The target is UPF0102 protein A2390_00830 from Candidatus Liptonbacteria.

Target sequence: MAFHLKIGKLGEELACGYLKESGYKLVERNWGKKFGEIDIIAINTSKILVFVEVKTIKVYAKSFGDNSANLLISPEDNLTKAKLIKLKKICEFYANLHPELVKDAGWRIDLVAVVVNEKKVKVRHYKNIGI

Starting minibinder sequence: MSYFSFEAEGLTYYFFRDEDSSPDEPDELPIILPAGDTADPEDLKPKEEFRDGGNIVKIFKDKNGNPRIITVKTDDGDLIITPIPPQ

The predicted pose of the binder on its target:
Amino acid sequence: MAFHLKIGKLGEELACGYLKESGYKLVERNWGKKFGEIDIIAINTSKILVFVEVKTIKVYAKSFGDNSANLLISPEDNLTKAKLIKLKKICEFYANLHPELVKDAGWRIDLVAVVVNEKKVKVRHYKNIGI
Amino acid sequence: MSYFSFEAEGLTYYFFRDEDSSPDEPDELPIILPAGDTADPEDLKPKEEFRDGGNIVKIFKDKNGNPRIITVKTDDGDLIITPIPPQ
């Protein structure tokens, strides 16, 4: 139990730090528990409202640790079509509640994959998933 | 300034909060050190920042000038954080 909580929490904190350093303004976290959950809600430097799904992945293989780990992560590997449909619904609900955040720039859904092993941390940002 | 930490997979992650920050607002990237490293995370500062091709490289050094963390942000949007084991 404690190990799972640490990894999931760790991944979300790393994603938030990555987004903030990338110039995003973070608005909310873990929103919409009754209808599903949005991990992170942020506004990017172009004023686009961005809903971020976070996935944390542990990679064990020492032969993979240097170059090949980034080729194993894709949106399709981390999100089912059913999950994406549910995510789109809760994001649309939030957007309708906050027209002041959507206004002229619109909104999108991103995936942030956080890959951890004993030597390094890698964060990969997939923009505008679910098209 | 205060911090909290996690240990996971042989690394310790130090997340800092400003005293003016909302508890619900995330801070910047954590300081990451190998588990068991005795360096004070508050002493680690980005001392070098440069571009290497399309990448932005930052080197965090301890108070003795020893490099302890290298971060690389690529043009593709990847961020790689590599703590350096103590010598």

All structures and effects on binding here are computed estimates, and none has been tested by experiment.

## Mutant 1: A39I, K73R, D75P

These binder substitutions do essentially nothing to predicted binding relative to the incumbent, the best design so far and for now the starting one. Loop positions 39 and 75 have no stable contact with the target before or after. Strand residue R73 keeps the lysine's hydrogen bond to target S22 and adds packing on Y18, to no evident benefit. The starting design stays.

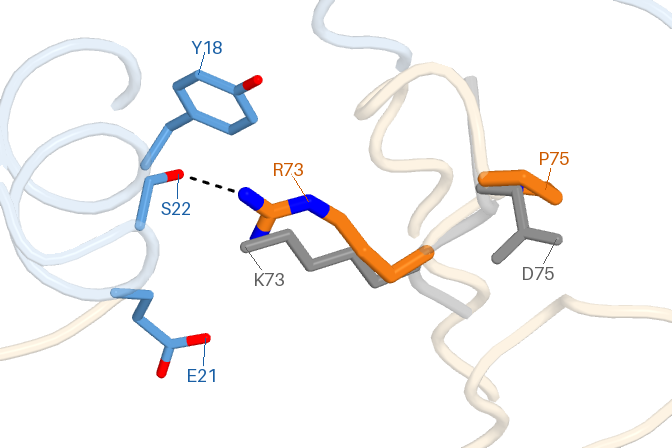
K73R and D75P near target Y18, E21 and S22, with old side chains gray, new ones orange and target residues blue. In every panel, a dashed line is a polar contact in that particular model; some don't hold up in repeat predictions, and the text doesn't count them.

## Mutant 2: L11H

With L11H, predicted affinity falls far below the incumbent's. The leucine, on the binder's second strand, packs against target E118. Histidine also reaches K119 and hydrogen-bonds to the E118 backbone, but the binder shifts, losing hydrogen bonds to target S22 and Y18 and packing on K122. A polar group here may make its local bond at the expense of the wider fit.

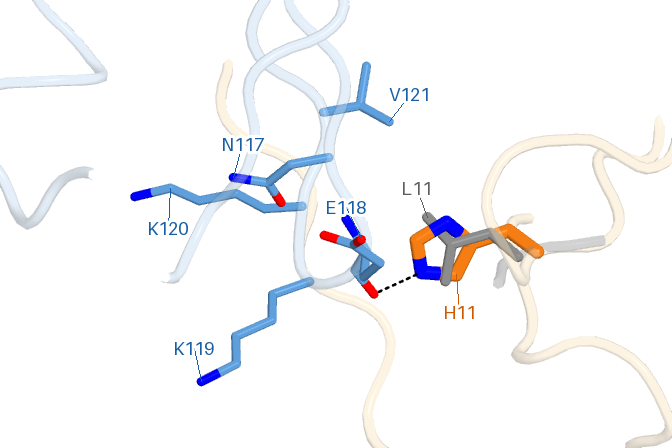
L11H beside the target loop residues N117 to K120.

## Mutant 3: P30R

Carrying P30R, the binder is expected to attach much less firmly. The loop proline rests on L14 in the target's helix, whereas the mutant has no reliable modeled position on the target. Plausibly, a long charged side chain is a poor partner for leucine, and the loop may also miss proline's rigidity.

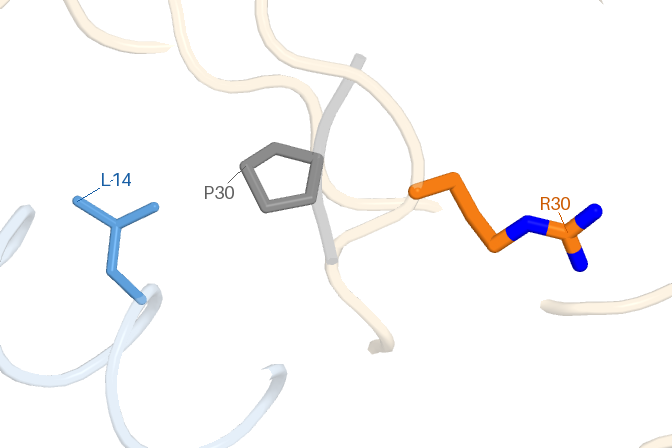
P30R laid onto the earlier design's pose, next to target L14.

## Mutant 4: E9R

The predicted verdict on E9R is sharply reduced binding. The binder's loop glutamate packs on target K58 and V116 and forms a salt bridge with that lysine. Arginine still lies against the lysine, but now puts two positive charges together. Repulsion where there was attraction is the likely cause.

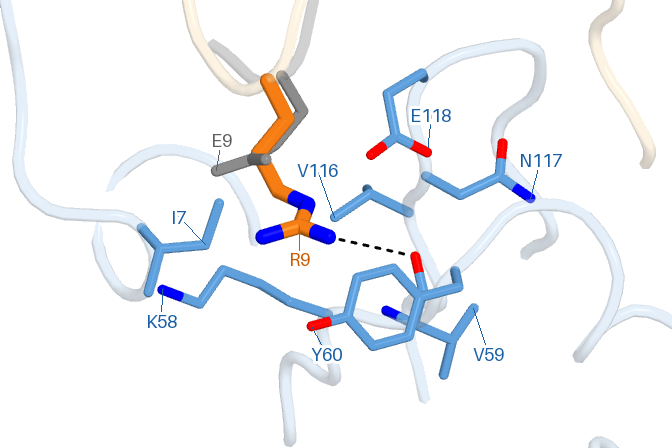
E9R with target K58, V116 and their neighbors.

## Mutant 5: D78Y

The D78Y mutant's affinity is estimated to be far lower than the incumbent's. D78, on the binder's seventh strand, packs against target K122 and R124 and forms salt bridges with both. With tyrosine, no convincing complex emerges. A small acid suits this basic patch, and a bulky neutral ring presumably cannot stand in for it.

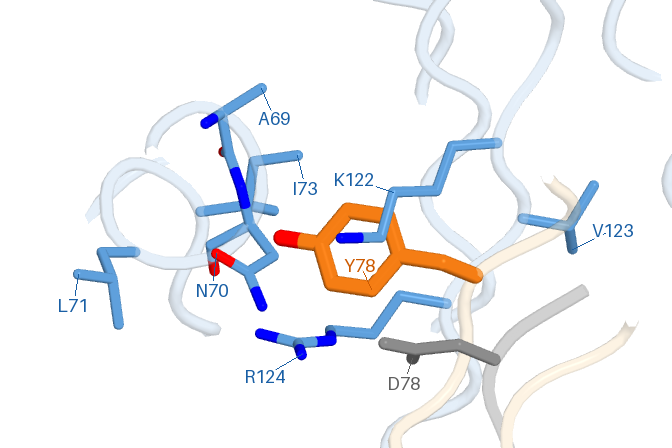
D78Y laid onto the earlier design's pose, near target K122, V123 and R124.

## Mutant 6: E7N, L29T, L79I

When E7N, L29T and L79I come together, predicted binding worsens greatly. Binder E7 has no lasting target contact, but loop residue L29 covers target G17, Y18 and E21, while L79 packs on Y18 and pairs its backbone with V123. The mutant's placement is uncertain. Replacing both leucines with beta-branched residues could spoil the fit around Y18, though no one substitution can be blamed.

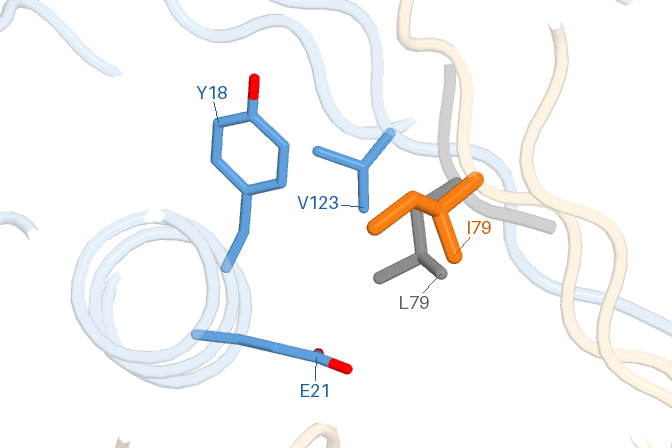
L79I with target Y18, E21 and V123.

## Mutant 7: E28G

What E28G does to predicted binding is improve it. This binder loop position only grazes target G17 as glutamate, and G17 and E21 as glycine. The larger changes are elsewhere: binder F4 and F6 now pack on target E13, although binder K58 loses its salt bridge to E21 and E9 approaches the like-charged E118. Removing an acid near E21, or freeing the loop's backbone, may let the binder settle better. This mutant becomes the incumbent.

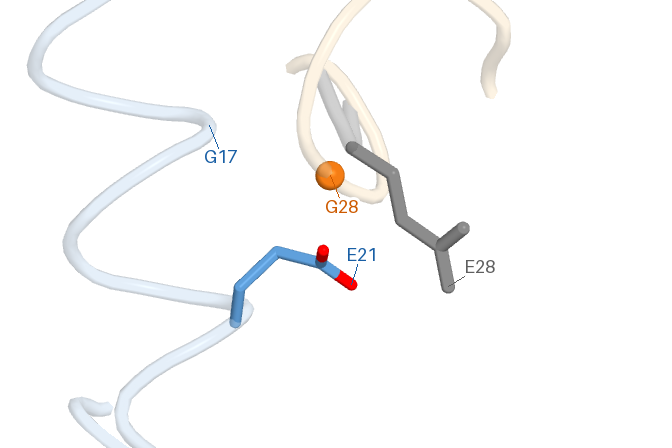
E28G beside target G17 and E21.

## Mutant 8: A8S

With A8S, predicted affinity matches the incumbent's. Alanine and serine, on the binder's first strand, both just brush target I7 and L10, so the added hydroxyl seems to have little to do. Binder Y13 loses its packing on target L14 at no apparent cost. The serine is not kept.

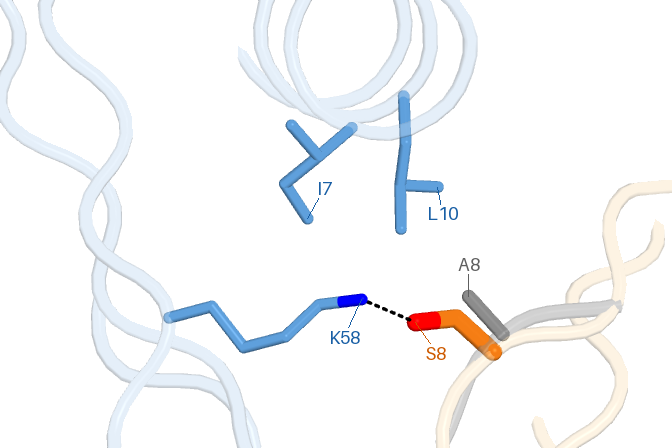
A8S near target I7, L10 and K58.

## Mutant 9: F4Y, E7N, E19P

Carrying F4Y, E7N and E19P, the binder is expected to attach more firmly. On its first strand, Y4 keeps the ring's packing on target E13 and adds a hydrogen bond to it. N7 skims target K6, and P19 sits in a loop with no stable target contact. Binder L29 also gains a backbone hydrogen bond to E21, while D78 loses packing on R124.

The tyrosine's bond is a tempting explanation, but proline could also stiffen its loop, and the credit cannot be divided. All three substitutions join E28G in the new incumbent.

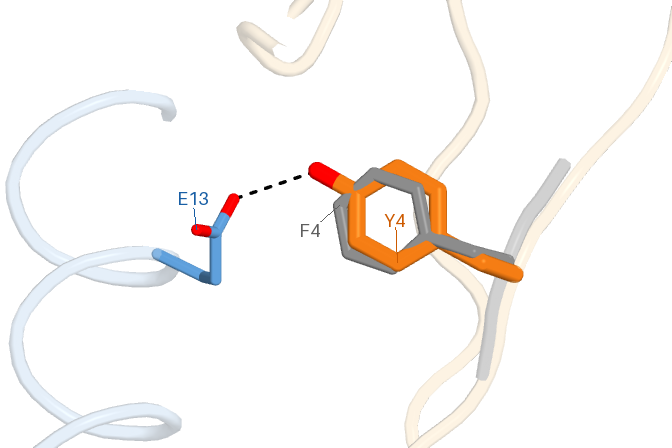
F4Y against target E13.

## Mutant 10: L11Y, E25K, P83Y

The predicted verdict on L11Y, E25K and P83Y is greatly reduced binding. Binder Y11 hydrogen-bonds to the backbone of target E118, as histidine did. K25 gives up the loop glutamate's salt bridge to target K20 and bonds to the L26 and V27 backbone instead. Y83 pairs its backbone with K119, which proline hardly reached.

Nonpolar contacts rearrange too: binder Y13 leaves target L14 and I32 leaves V121, while L79 and I81 gain packing. The echo of L11H makes position 11 a suspect, without isolating it. Evidently, new hydrogen bonds do not guarantee a better design.

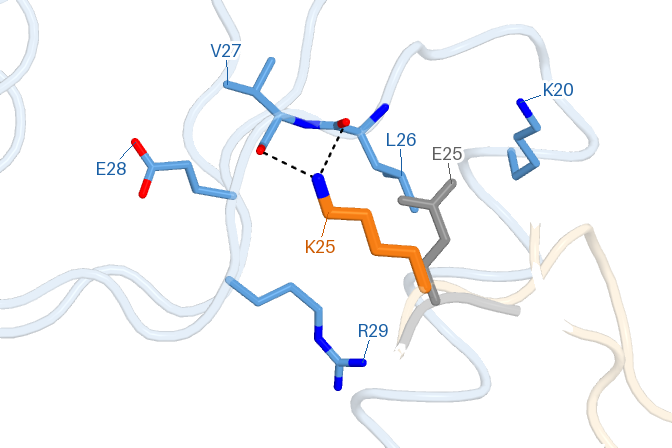
E25K with target K20 and L26 to R29.

## Mutant 11: E25A

The E25A mutant's affinity is estimated to be close to the incumbent's. Alanine loses the salt bridge to target K20 and the packing on L26, leaving only glancing contacts, while binder P23 settles against target L26, V27 and E28. The bridge appears dispensable, perhaps because the loop finds other support. The incumbent keeps E25.

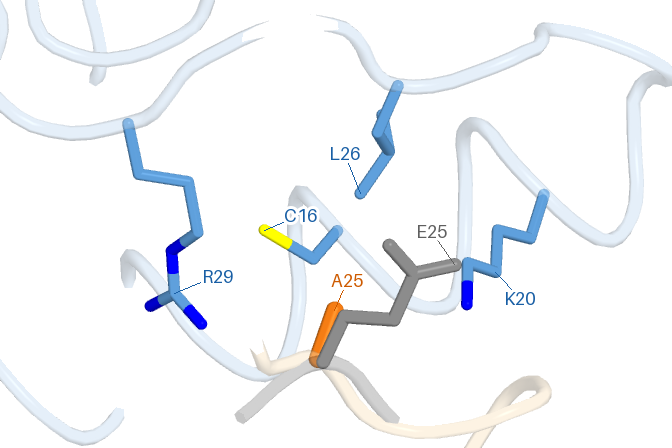
E25A near target C16, K20, L26 and R29.

## Mutant 12: G28D

For G28D, predicted binding worsens. Aspartate forms a salt bridge with target K20, which glycine cannot do, but binder Y4 loses its hold on target E13 and F6 comes off K9. New contacts elsewhere, including backbone bonds to K20 and E118, do not make up the difference. Glycine has now beaten both acids, which suggests that this loop position benefits from flexibility or from having no negative charge. G28 stays.

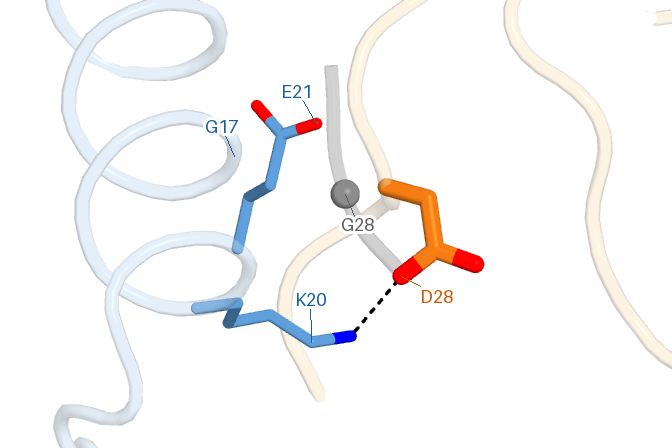
G28D with target G17, K20 and E21.

## Mutant 13: D27G, K58E, D76E

Together, D27G, K58E and D76E do essentially nothing to predicted binding. Binder position 27 stays at the fringe of target K20, and binder position 58 has no stable target contact with either charge. E76 gains a backbone hydrogen bond with target R124, and binder S21 bonds to K20. These additions seem too peripheral to matter, and the incumbent stands.

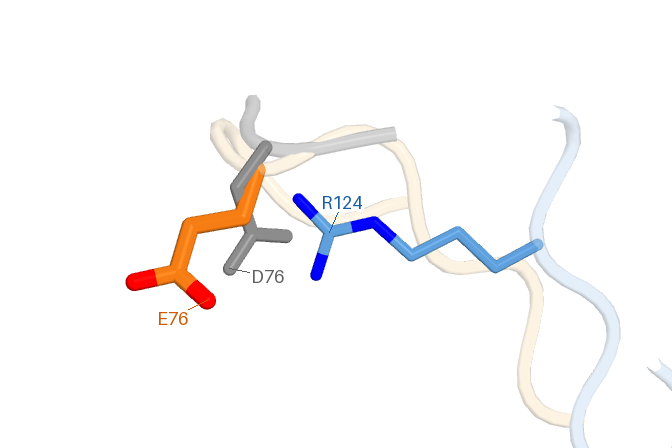
D76E beside target R124.

## Mutant 14: Y4F, E9Y, E25Q

With Y4F, E9Y and E25Q, predicted affinity is level with the incumbent's. Binder F4 packs on target E13 without the hydrogen bond, and Q25 keeps L26 without the K20 salt bridge. Y9 trades the bridge to target K58, and the unfavorable closeness to E118, for packing on I7, K58 and V116.

Losses and gains may cancel here. Still, position 9 can do without an acid in this combination, which hints that the trouble with E9R was the positive charge. None of the three is kept.

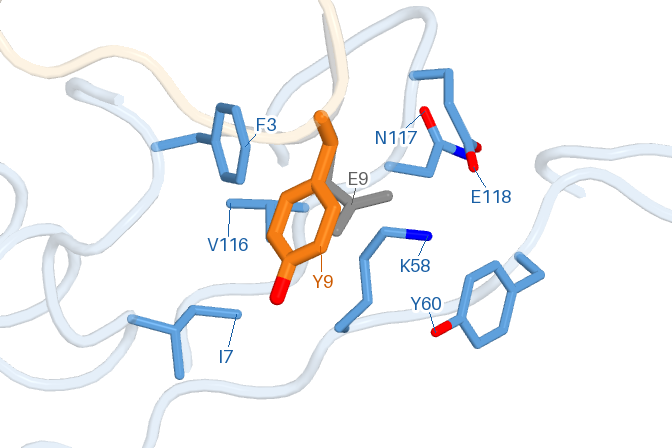
E9Y among target I7, K58, V116 and E118.

## Mutant 15: Y13L, I32M, I81V

Carrying Y13L, I32M and I81V, the binder is expected to attach far less firmly. All three lie on binder strands and meet target V121. Y13 spans L10, L14 and V121, whereas leucine reaches only the first two. M32 still packs on V121 and V81 keeps its backbone pairing, but binder T82 loses K120. The nonpolar center of the interface may depend on close shape matching, although the individual effects are unresolved.

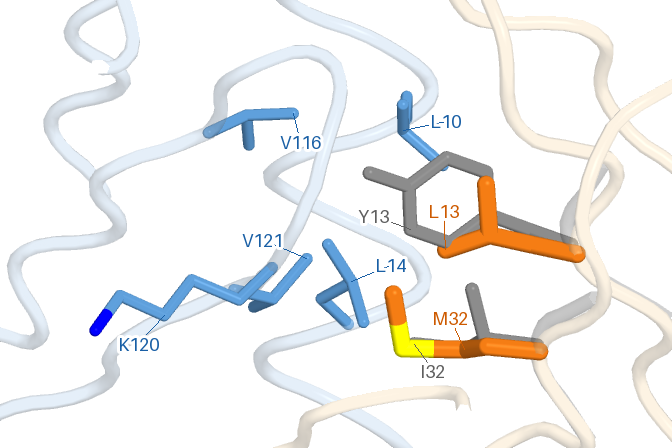
Y13L and I32M around target L10, L14 and V121.

## Mutant 16: N7H

The predicted verdict on N7H is unchanged binding. Asparagine on the binder's first strand only skims target K6, and histidine makes no lasting contact. The position appears to contribute little directly, and N7 remains.

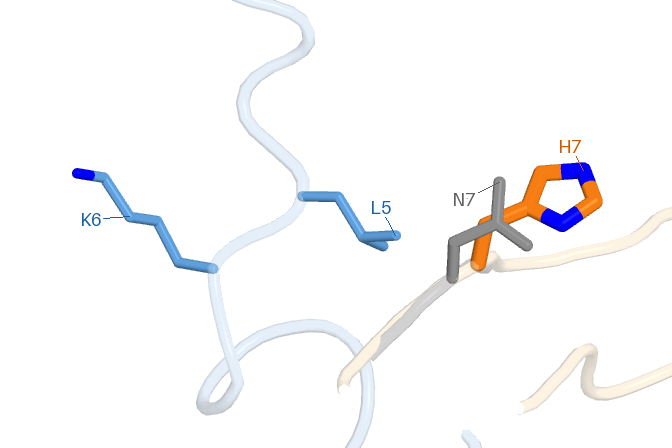
N7H near target L5 and K6.

## Mutant 17: L29R

The L29R mutant's affinity is estimated to be lower than the incumbent's. Binder L29 lies across target G17, Y18 and E21, with a backbone hydrogen bond to E21. Arginine forms a salt bridge with E21 and still packs on it, but gives up the rest. Nonpolar coverage of this part of the helix seems to be worth more than the charge pair.

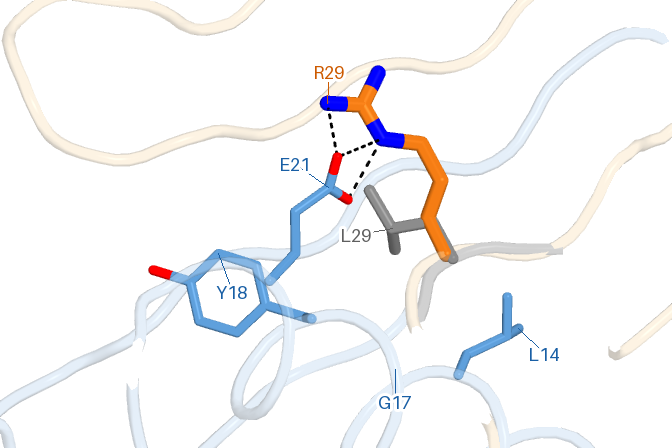
L29R against target G17, Y18 and E21.

## Mutant 18: L11Q, L29Y, D76S

When L11Q, L29Y and D76S are combined, predicted binding worsens sharply, and no trustworthy pose is found. The binder loses the leucines that pack on target E118 and on G17, Y18 and E21, while D76 had only a marginal contact with R124. Glutamine may be too polar or tyrosine too bulky, but the effects cannot be separated.

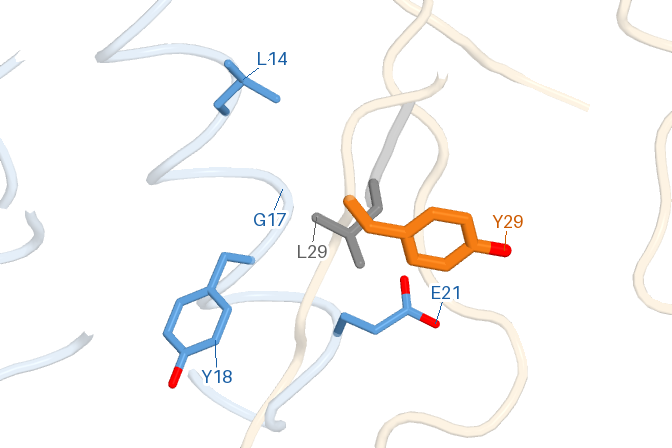
L29Y laid onto the earlier design's pose, near target L14, G17, Y18 and E21.

## Mutant 19: L11F

L11F leaves predicted binding essentially as it was. Phenylalanine packs on target E118 and K119, while binder D78 regains packing on R124 and I32 loses V121. A ring evidently fits, so the poor results with histidine, and with tyrosine or glutamine in combinations, more likely reflect polarity than size. The incumbent keeps L11.

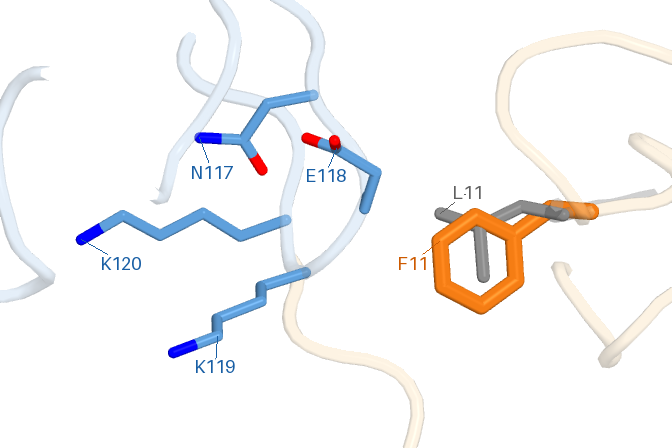
L11F beside target N117 to K120.

## The best design and what the target wants

The overall best is mutant 9, which carries F4Y, E7N, E19P and E28G. It is predicted to bind far better than the starting design, and its modeled interface is a confident one.

Final sequence: MSYYSFNAEGLTYYFFRDPDSSPDEPDGLPIILPAGDTADPEDLKPKEEFRDGGNIVKIFKDKNGNPRIITVKTDDGDLIITPIPPQ

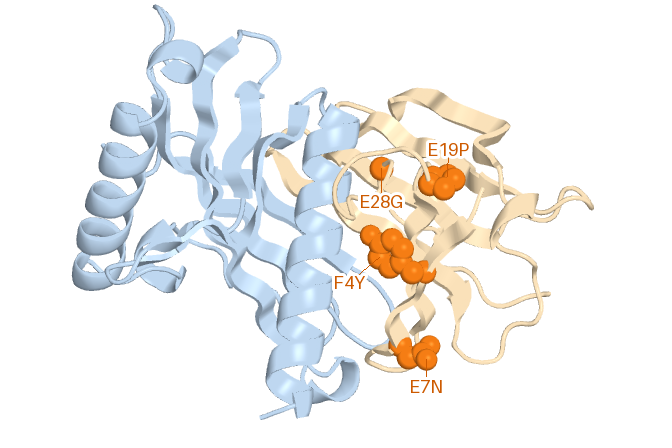
The final complex, with the target pale blue, the binder pale orange and side chains that differ from the start as orange spheres.

The predictions favor a well-fitted nonpolar surface against the target's helix and strand. Binder aromatics at 4, 6, 13 and 15 cover target K9, L10, E13 and L14, with Y13 and I32 meeting V121. In the binder's loop, the preferred residues are proline at 30 against L14, leucine at 29 across G17, Y18 and E21, and glycine at 28. Position 11 does best with leucine or phenylalanine.

Along the target's strand, the models favor keeping the backbone pairing of binder L79 and I81 with V123 and V121, and an aspartate at 78 facing K122 and R124. Binder position 9 takes glutamate, or tyrosine in the combination tried, while 7, 8 and 25 tolerate some change.

The changes predicted to hurt are a positive charge facing target K58, a polar side chain at binder 11, an acid at 28, arginine at 29 or 30, and tyrosine in place of D78. More generally, the predictions favor preserving existing packing over trading it for a new hydrogen bond or salt bridge.